Side-chain substitutions in a minibinder against a phage-like baseplate assembly protein

The site on this phage-like baseplate assembly protein posed a mixed chemical problem. A binder had to cover aliphatic side chains spread over a helix, strands and loops, while accommodating the charged groups and exposed backbone among them. The starting design was a helical minibinder of 68 residues.

Target sequence: MATDPHIKNLIRMGRVSSIHPAEMAVKVVFEDKDNLVSDMLPVLVRGSSGNRDYWLPDVGEQVCCLMLPNGHNAGICLGSYYSESDPPTIADAQKRRIDFGDGSFVEFDRATGGLTIRCTGDIVVNGRTISLN

Starting binder sequence: SSSREVLKEFRRQFSFEQIVEILIEALKSMREHGLVDIEDAIEMFVEAFFEDEKEREEALKILRKKFN

Computed backbone of the complex, before any changes:
Amino acid sequence: MATDPHIKNLIRMGRVSSIHPAEMAVKVVFEDKDNLVSDMLPVLVRGSSGNRDYWLPDVGEQVCCLMLPNGHNAGICLGSYYSESDPPTIADAQKRRIDFGDGSFVEFDRATGGLTIRCTGDIVVNGRTISLN
Amino acid sequence: SSSREVLKEFRRQFSFEQIVEILIEALKSMREHGLVDIEDAIEMFVEAFFEDEKEREEALKILRKKFN
Repeated sequence: MATDPHIKNLIRMGRVSSIHPAEMAVKVVFEDKDNLVSDMLPVLVRGSSGNRDYWLPDVGEQVCCLMLPNGHNAGICLGSYYSESDPPTIADAQKRRIDFGDGSFVEFDRATGGLTIRCTGDIVVNGRTISLN
Repeated sequence: SSSREVLKEFRRQFSFEQIVEILIEALKSMREHGLVDIEDAIEMFVEAFFEDEKEREEALKILRKKFN
């Protein structure tokens, strides 16, 4: 069955035009919509009450948005994605990695069981106890 | 509006089947633009867009079949 064309119009790909850290939100420019700039779009997070996820996309980052169908510029930012112009730094299904843009990263390699943490700044580890082999 | 309020509005305006169709089109668009972890996105979207556990289970089944 063919997808309802109205539903496809709710999904817009754009770039972050501004970030709003206190609201966990962004405004997004939609170049294919004559450079329309959205209202504040909250960013979808994995936890927002007990466990809290805080990770905003950067200005200029490509994002997928789901827009409300009422003609207003409101909706939700679903998240970022890689592209040919912004490809991932690795291509290895055995790895889980976060790059922080300054050369810092955290990586786990399932093939070796290795954890690598590289920081350009200080690493601070605090706990009631710290056990090392 | 908070993400919770926006998501509530989507649940008010659309049926279960329509929300699944919306998520299929969002996932297709993201994959065309380079999404590499489709399963992670499926899980995140289903948790966000459905509050009822039986609806979550059914949506996961449909989306996994569609993309895997």

All structures, and all judgments of whether binding rose, fell or held, came from computation rather than measurement. Each step modified the current lead, initially the starting design. Residues belong to the binder unless assigned to the target.

1. The first step combined p.Ser2Leu and p.Ser3Phe. Ser2 had grazed target Pro42, and Ser3 had rested against it. Relative to the current lead, the pair was predicted to disfavor complex formation, and it was dropped. No reliable binding mode emerged. Large hydrophobic groups may have fitted poorly where the small, polar serines had been.

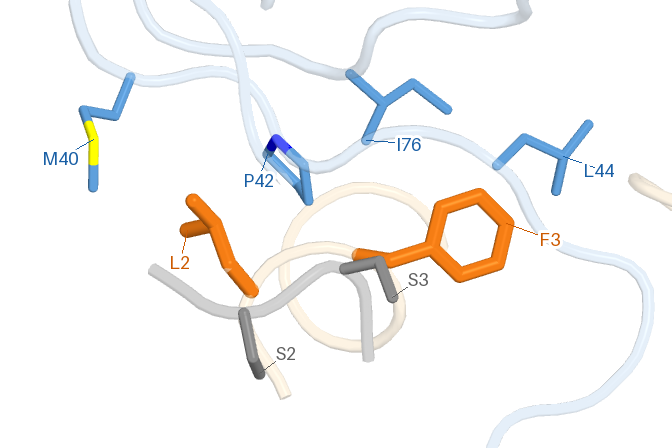
Substitutions p.Ser3Phe and p.Ser2Leu near target Pro42, Leu44 and Ile76, with old side chains gray, new ones orange and target residues blue. Each close-up shows one of several predicted models, with close polar atoms joined by dashes; the text counts only contacts that most of the models share.

2. Next came p.Ser3Tyr, p.Leu7Phe, p.Phe10Tyr and p.Ala26Ile. The original residues had contacted, respectively, target Pro42, Ile76, the Leu66–Leu68 stretch and Ile11. With these included, the binder was expected to underperform the current lead badly. Its placement became uncertain. Every replacement added bulk, suggesting crowding, although no single one could be blamed.

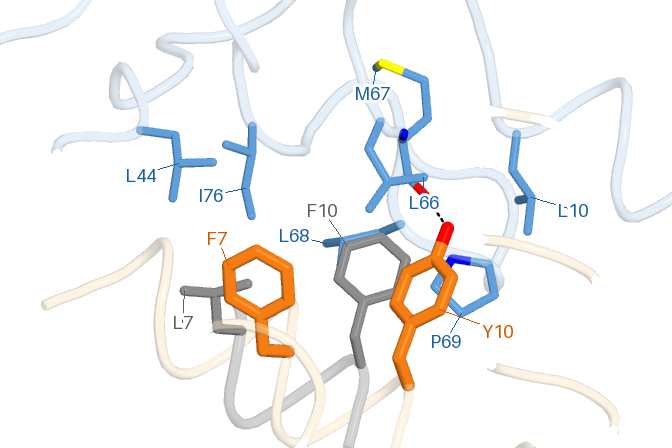
Substitutions p.Phe10Tyr and p.Leu7Phe with target Leu66, Met67, Leu68 and Ile76.

3. Substitutions p.Glu25Asn and p.Asp40Lys replaced two acids. Glu25 had lain against target Thr3, Ile7, Lys8 and Ile11, while Asp40 had formed a salt bridge with target Arg46. Predicted affinity was much lower afterward, and no dependable complex was obtained. Lysine probably turned attraction to target Arg46 into repulsion, while asparagine offered less reach and no charge to complement target Lys8.

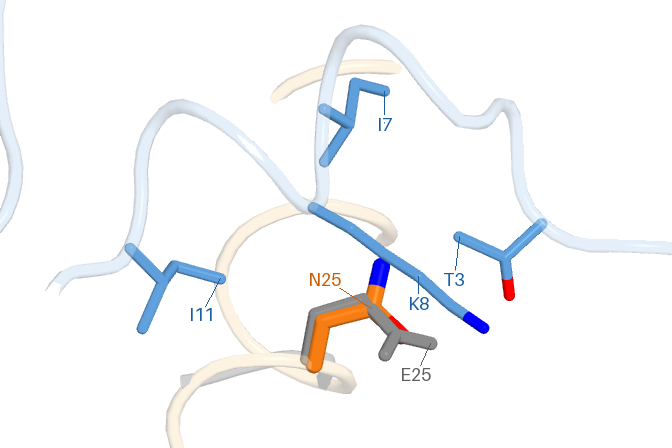
Substitution p.Glu25Asn, overlaid on the earlier pose, with target Thr3, Ile7, Lys8 and Ile11.

4. This step introduced p.Glu9Trp and p.Ile22Trp. Glu9 had touched target Leu68, and Ile22 had nestled among target Ile7, Leu10 and Leu66. The variant was modelled as far less able to bind, with no well-defined orientation. A rigid indole may have been too large for the aliphatic cluster around position 22.

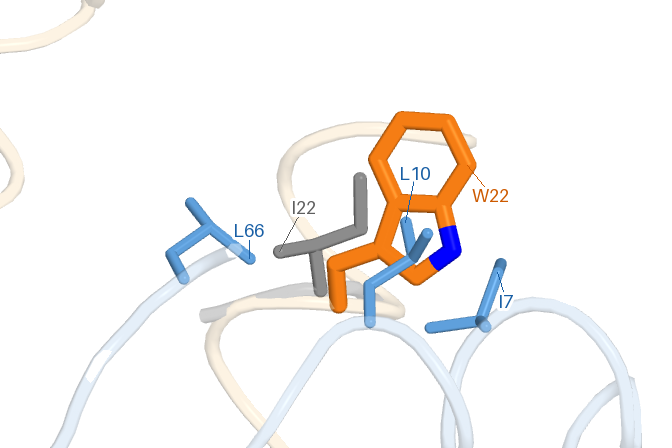
Substitution p.Ile22Trp, overlaid on the earlier pose, with target Ile7, Leu10 and Leu66.

5. Substitutions p.Ser3Gln, p.Phe14Tyr, p.Met30Phe and p.Met44Arg were made together. Ser3 had contacted target Pro42; Phe14, target Leu10 and Pro69; Met30, target Cys64; and Met44, target Leu44, Val45 and Arg46. The variant was predicted to bind better and became the current lead. Gln3 retained target Pro42, reached target Leu44 and hydrogen-bonded to the backbone of target Val45. Tyr14 kept target Leu10 and hydrogen-bonded to target His6, while Phe30 spread across target Cys64, Leu78 and Gly79. Together, these additions plausibly outweighed the like charges of Arg44 and target Arg46, now side by side, and the loss of Ala26's contact with target Ile11.

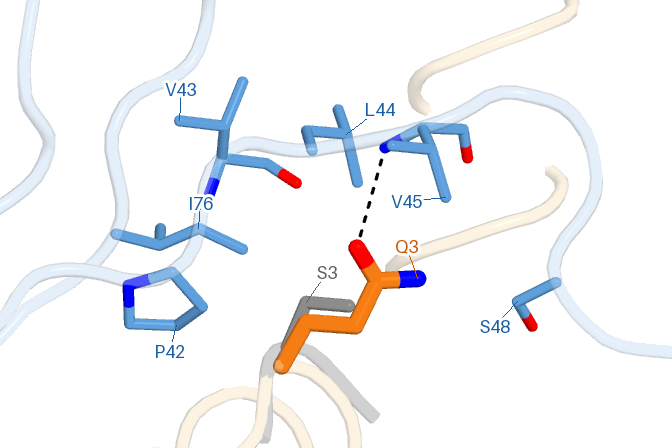
Substitution p.Ser3Gln with target Pro42, Val43, Leu44 and Val45.

6. The next set was p.Gln3Lys, p.Leu7Met, p.Glu9Leu and p.Phe30Leu. Gln3 and Phe30 had made the contacts just described, while Leu7 had met target Ile76 and Glu9 target Leu68. In the model, the set strongly disfavored complex formation and left the binder without a settled position. Loss of the glutamine amide and the broad aromatic face could both have contributed.

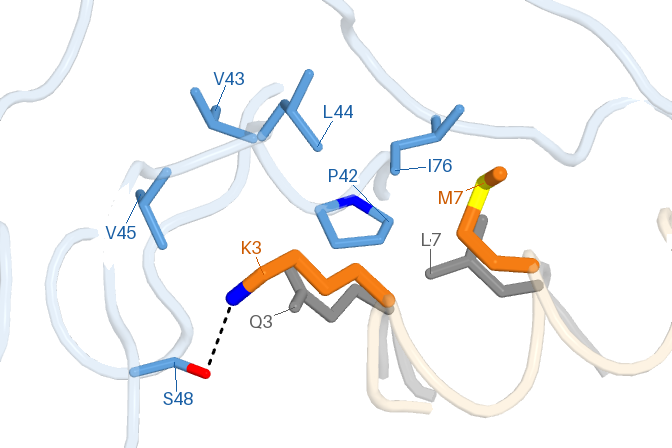
Substitutions p.Gln3Lys and p.Leu7Met with target Pro42, Leu44, Val45 and Ile76.

7. Substitution p.Gln3Leu was paired with p.Glu21Lys. Gln3 had bonded to the target Val45 backbone, and Glu21 had leaned on target Ile7. A binder carrying both was expected to fall far short of the current lead. It could not be docked convincingly. Leucine's side chain cannot hydrogen-bond, and the new lysine may have been unwelcome near the target helix bearing Lys8.

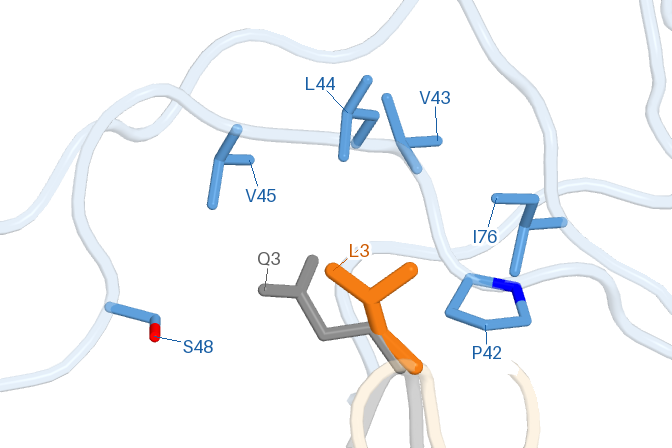
Substitution p.Gln3Leu with target Pro42, Leu44 and Val45.

8. This step combined p.Tyr14Ile, p.Glu21Thr, p.Ile22Met and p.Phe30Met. The first three positions had covered target His6, Ile7, Leu10 and Leu66, and Phe30 had covered target Cys64, Leu78 and Gly79. Computed affinity fell sharply, and the arrangement of the complex was unresolved. Methionine at position 30 had served in the starting design, so the reshaped contacts with the target helix were likelier causes.

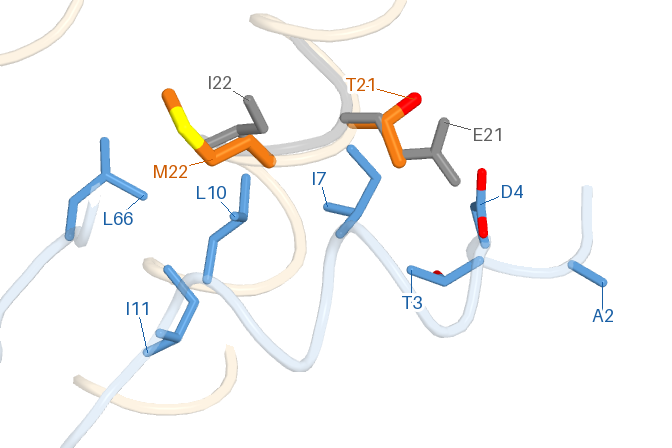
Substitutions p.Ile22Met and p.Glu21Thr, overlaid on the earlier pose, with target Thr3, Ile7, Leu10 and Leu66.

9. Substitutions p.Gln13Thr and p.Leu35Gly lay at the periphery. Gln13 had only brushed target Leu68 and Pro69, and Leu35 had made no persistent target contact. The variant was predicted to be better able to bind, and it became the current lead. Thr13 stayed clear of the target, while Gly35 skimmed target Tyr82. These contacts did not explain the gain, though glycine may have eased the binder's loop conformation.

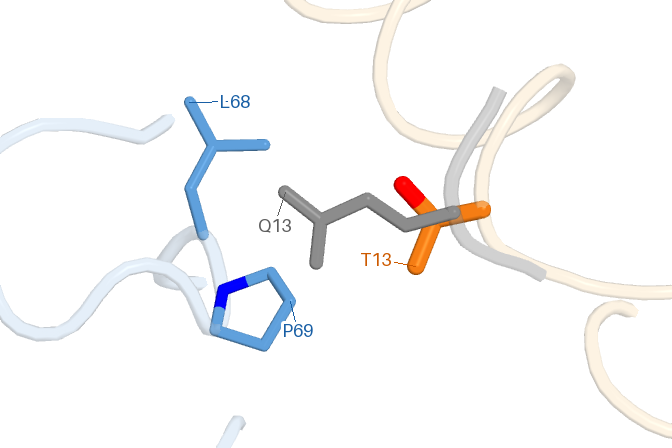
Substitution p.Gln13Thr with target Leu68 and Pro69.

10. Next were p.Lys28Arg and p.Ser29Ala. Lys28 had lacked a stable target partner, whereas Ser29 had rested on target Met13. The variant bound better in the model and was adopted as the current lead. Arg28 lightly touched target Thr3, and Ala29 kept the contact with target Met13. Alanine favors helices and suits a nonpolar neighbor, a plausible benefit that was not tested separately.

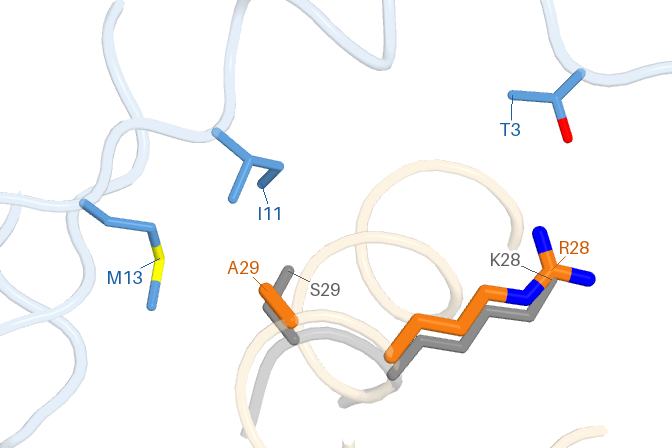
Substitutions p.Ser29Ala and p.Lys28Arg with target Thr3, Ile11 and Met13.

11. Substitutions p.Glu47Tyr and p.Phe67Met altered residues that had made no sustained contact with the target. They seemed, computationally, to leave complex formation about unchanged, and the current lead was retained. Neither new side chain engaged the target, which probably accounted for the indifference.

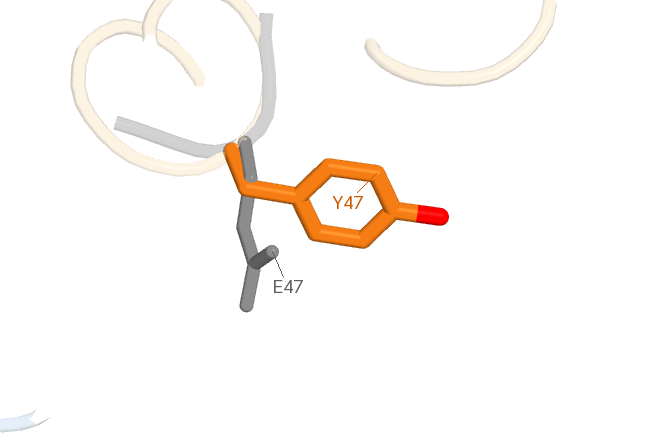
Substitution p.Glu47Tyr, with no target residue close enough to be drawn.

12. This step comprised p.Tyr14Phe, p.Arg44Lys, p.Ala48Gly and p.Phe49Ile. Tyr14 had engaged target His6 and Leu10; Arg44, target Arg46; Ala48, target Leu44; and Phe49, target Leu66 and Leu78. The resulting binder was expected to trail the current lead by a wide margin. Phe14 touched target Leu10 and Pro69 but lost the hydrogen bond. Lys44 contacted target Leu44 and Arg46 and bonded to the target Leu78 backbone. Gly48 scarcely reached the target, Ile49 disengaged, and Gln3 replaced Val6 against target Ile76. Reduced hydrophobic coverage by the binder's third helix probably outweighed the new bond.

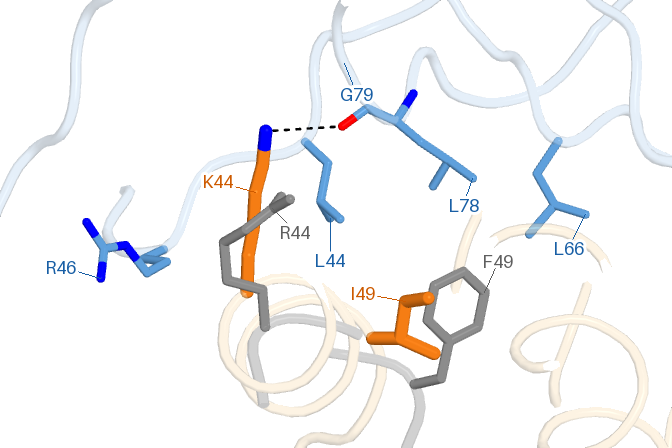
Substitutions p.Arg44Lys and p.Phe49Ile with target Leu44, Arg46, Leu66 and Leu78.

13. Substitutions p.Leu7Phe, p.Gln18Val, p.Glu21Leu and p.Phe30Thr followed. Leu7 had contacted target Ile76, Glu21 and more faintly Gln18 had met target Ile7, and Phe30 had spanned target Cys64, Leu78, Gly79 and now Tyr81. Predicted affinity was far lower, with no trustworthy binding geometry. Threonine was probably too short to cover that patch, and phenylalanine at position 7, also present in step 2, may have crowded it neighbors.

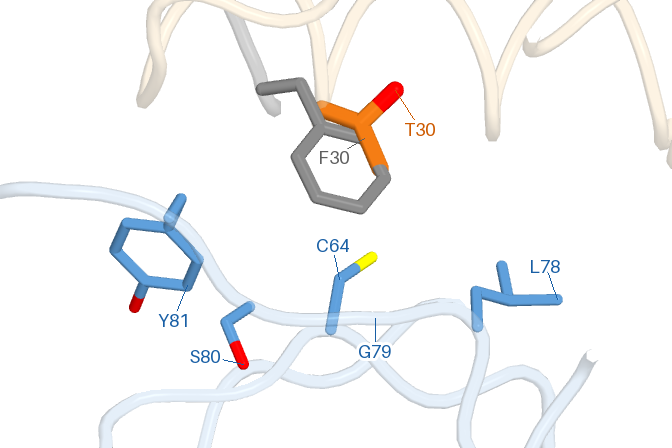
Substitution p.Phe30Thr with target Cys64, Leu78, Gly79 and Tyr81.

14. Substitutions p.Phe10Tyr and p.Phe30His exchanged two rings. Phe10 had lain along target Leu66, Met67 and Leu68, and Phe30 across the patch from target Cys64 to Tyr81. The variant was modelled as about equally able to bind, so the current lead stood. Tyr10 preserved the packing and added hydrogen bonds to that stretch's backbone. His30 kept only target Tyr81, to which it also hydrogen-bonded. Polar gains may have offset lost packing, and tyrosine alone seemed unlikely to explain step 2.

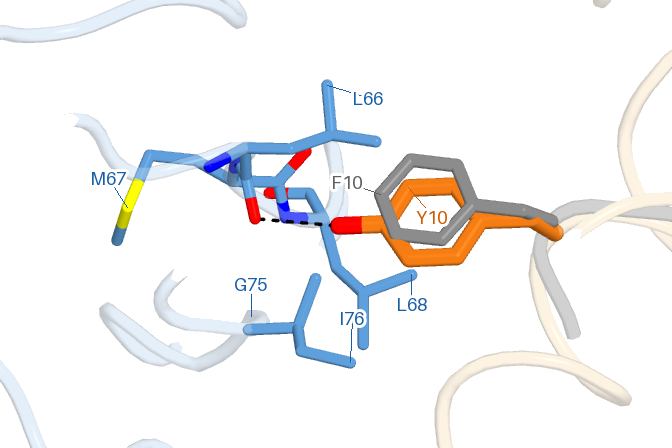
Substitution p.Phe10Tyr with target Leu66, Met67 and Leu68.

15. The next set was p.Val6Thr, p.Glu25Asp, p.Asp40Gln and p.Ala48Pro. Val6 had contacted target Pro42, Gly75 and Ile76; Glu25, target Lys8; Asp40, target Arg46; and Ala48, target Leu44. The variant was predicted to bind much worse. The binder shifted: Thr6 retained only target Ile76, Asp25 bonded to the target Asn9 backbone, and Gln40 and Pro48 lost touch with the target. Gln3 moved its backbone bond from target Val45 to Val43, and other contacts rearranged. The missing salt bridge and a helix-disrupting proline were plausible causes.

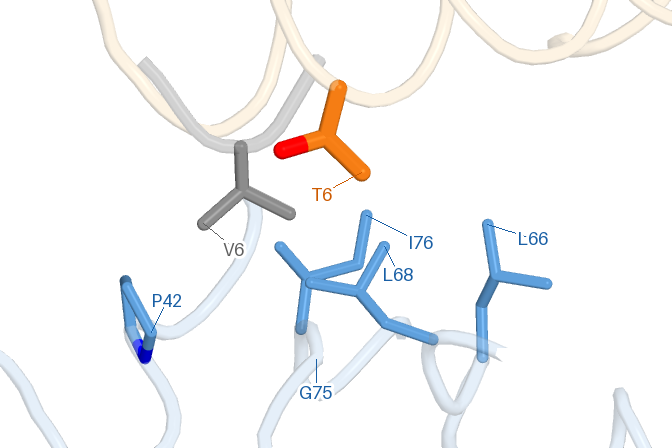
Substitution p.Val6Thr with target Pro42, Gly75 and Ile76.

16. Substitutions p.Val6His and p.Tyr14His were tested together. Val6 had sat among target Pro42, Gly75 and Ile76, while Tyr14 had engaged target His6 and Leu10. The pair was computed to disfavor complex formation heavily, and no credible docking resulted. A polar imidazole probably matched valine's compact hydrophobic site poorly, and at position 14 it lacked tyrosine's reach.

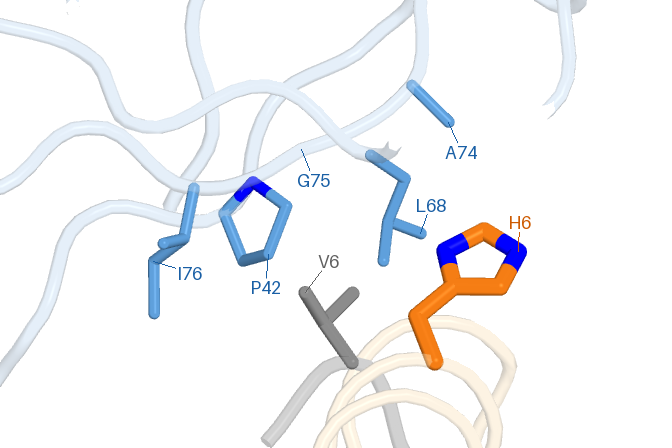
Substitution p.Val6His, overlaid on the earlier pose, with target Pro42, Gly75 and Ile76.

17. This step introduced p.Glu9Gly, p.Phe10Met, p.Ile22Glu and p.Asp40Leu. Glu9 and Phe10 had covered the target Leu66–Leu68 stretch, Ile22 had contacted target Ile7, Leu10 and Leu66, and Asp40 had paired with target Arg46. With these included, the binder was expected to perform far below the current lead. Its position was indeterminate. Placing a carboxylate among aliphatic groups while removing a salt bridge was probably costly.

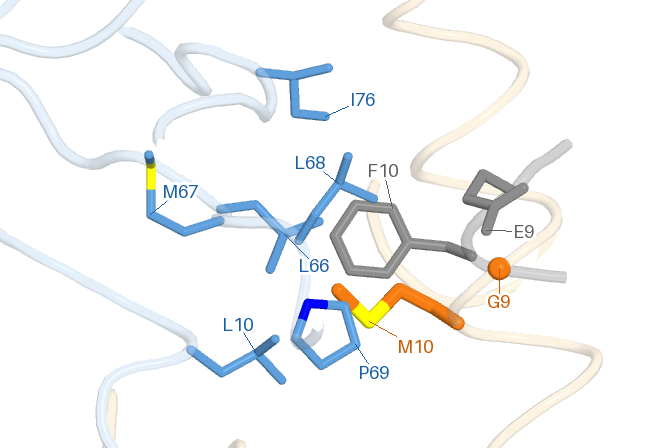
Substitutions p.Phe10Met and p.Glu9Gly with target Leu66, Met67 and Leu68.

The best design was the lead from step 10, carrying p.Ser3Gln, p.Gln13Thr, p.Phe14Tyr, p.Lys28Arg, p.Ser29Ala, p.Met30Phe, p.Leu35Gly and p.Met44Arg. It was predicted to bind far better than the starting design, through a confidently modelled interface.

Final binder sequence: SSQREVLKEFRRTYSFEQIVEILIEALRAFREHGGVDIEDAIERFVEAFFEDEKEREEALKILRKKFN

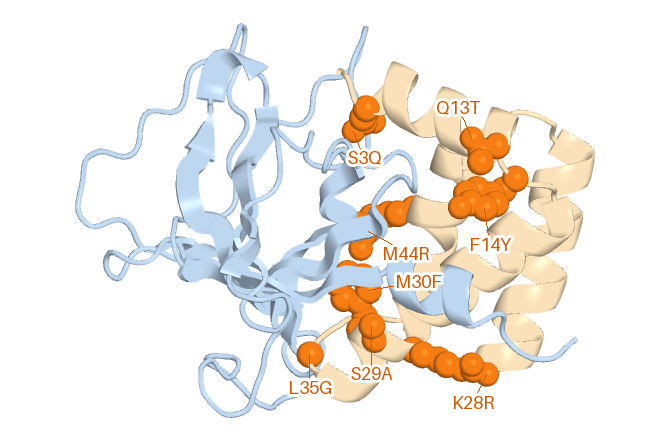
The final complex, with the target pale blue, the binder pale orange and side chains that differ from the start as orange spheres.

Because substitutions were always grouped, preferences at single positions remained inferences. The predictions favored a hydrophobic center: compact aliphatic Val6 and Leu7 on target Ile76, Ile22 among target Ile7, Leu10 and Leu66, and small Ala29 and Ala48 on target Met13 and Leu44. Broader surfaces suited rings, with phenylalanine or tyrosine at position 10 along target Leu66–Leu68, and Phe30, Phe45 and Phe49 around target Leu78. Histidine at position 30 was tolerated alongside Tyr10.

Around this center, the predictions favored specific polar partners: Gln3 for the target Val45 backbone, Tyr14 for target His6 and Asp40 for target Arg46, with glutamates retained at positions 21 and 25. They argued against bulky hydrophobic groups at position 3, larger rings in place of the aliphatic residues at 6, 7 and 22, charge at 22, loss of the acid at 40, glycine or proline at 48, and a shorter side chain at 49.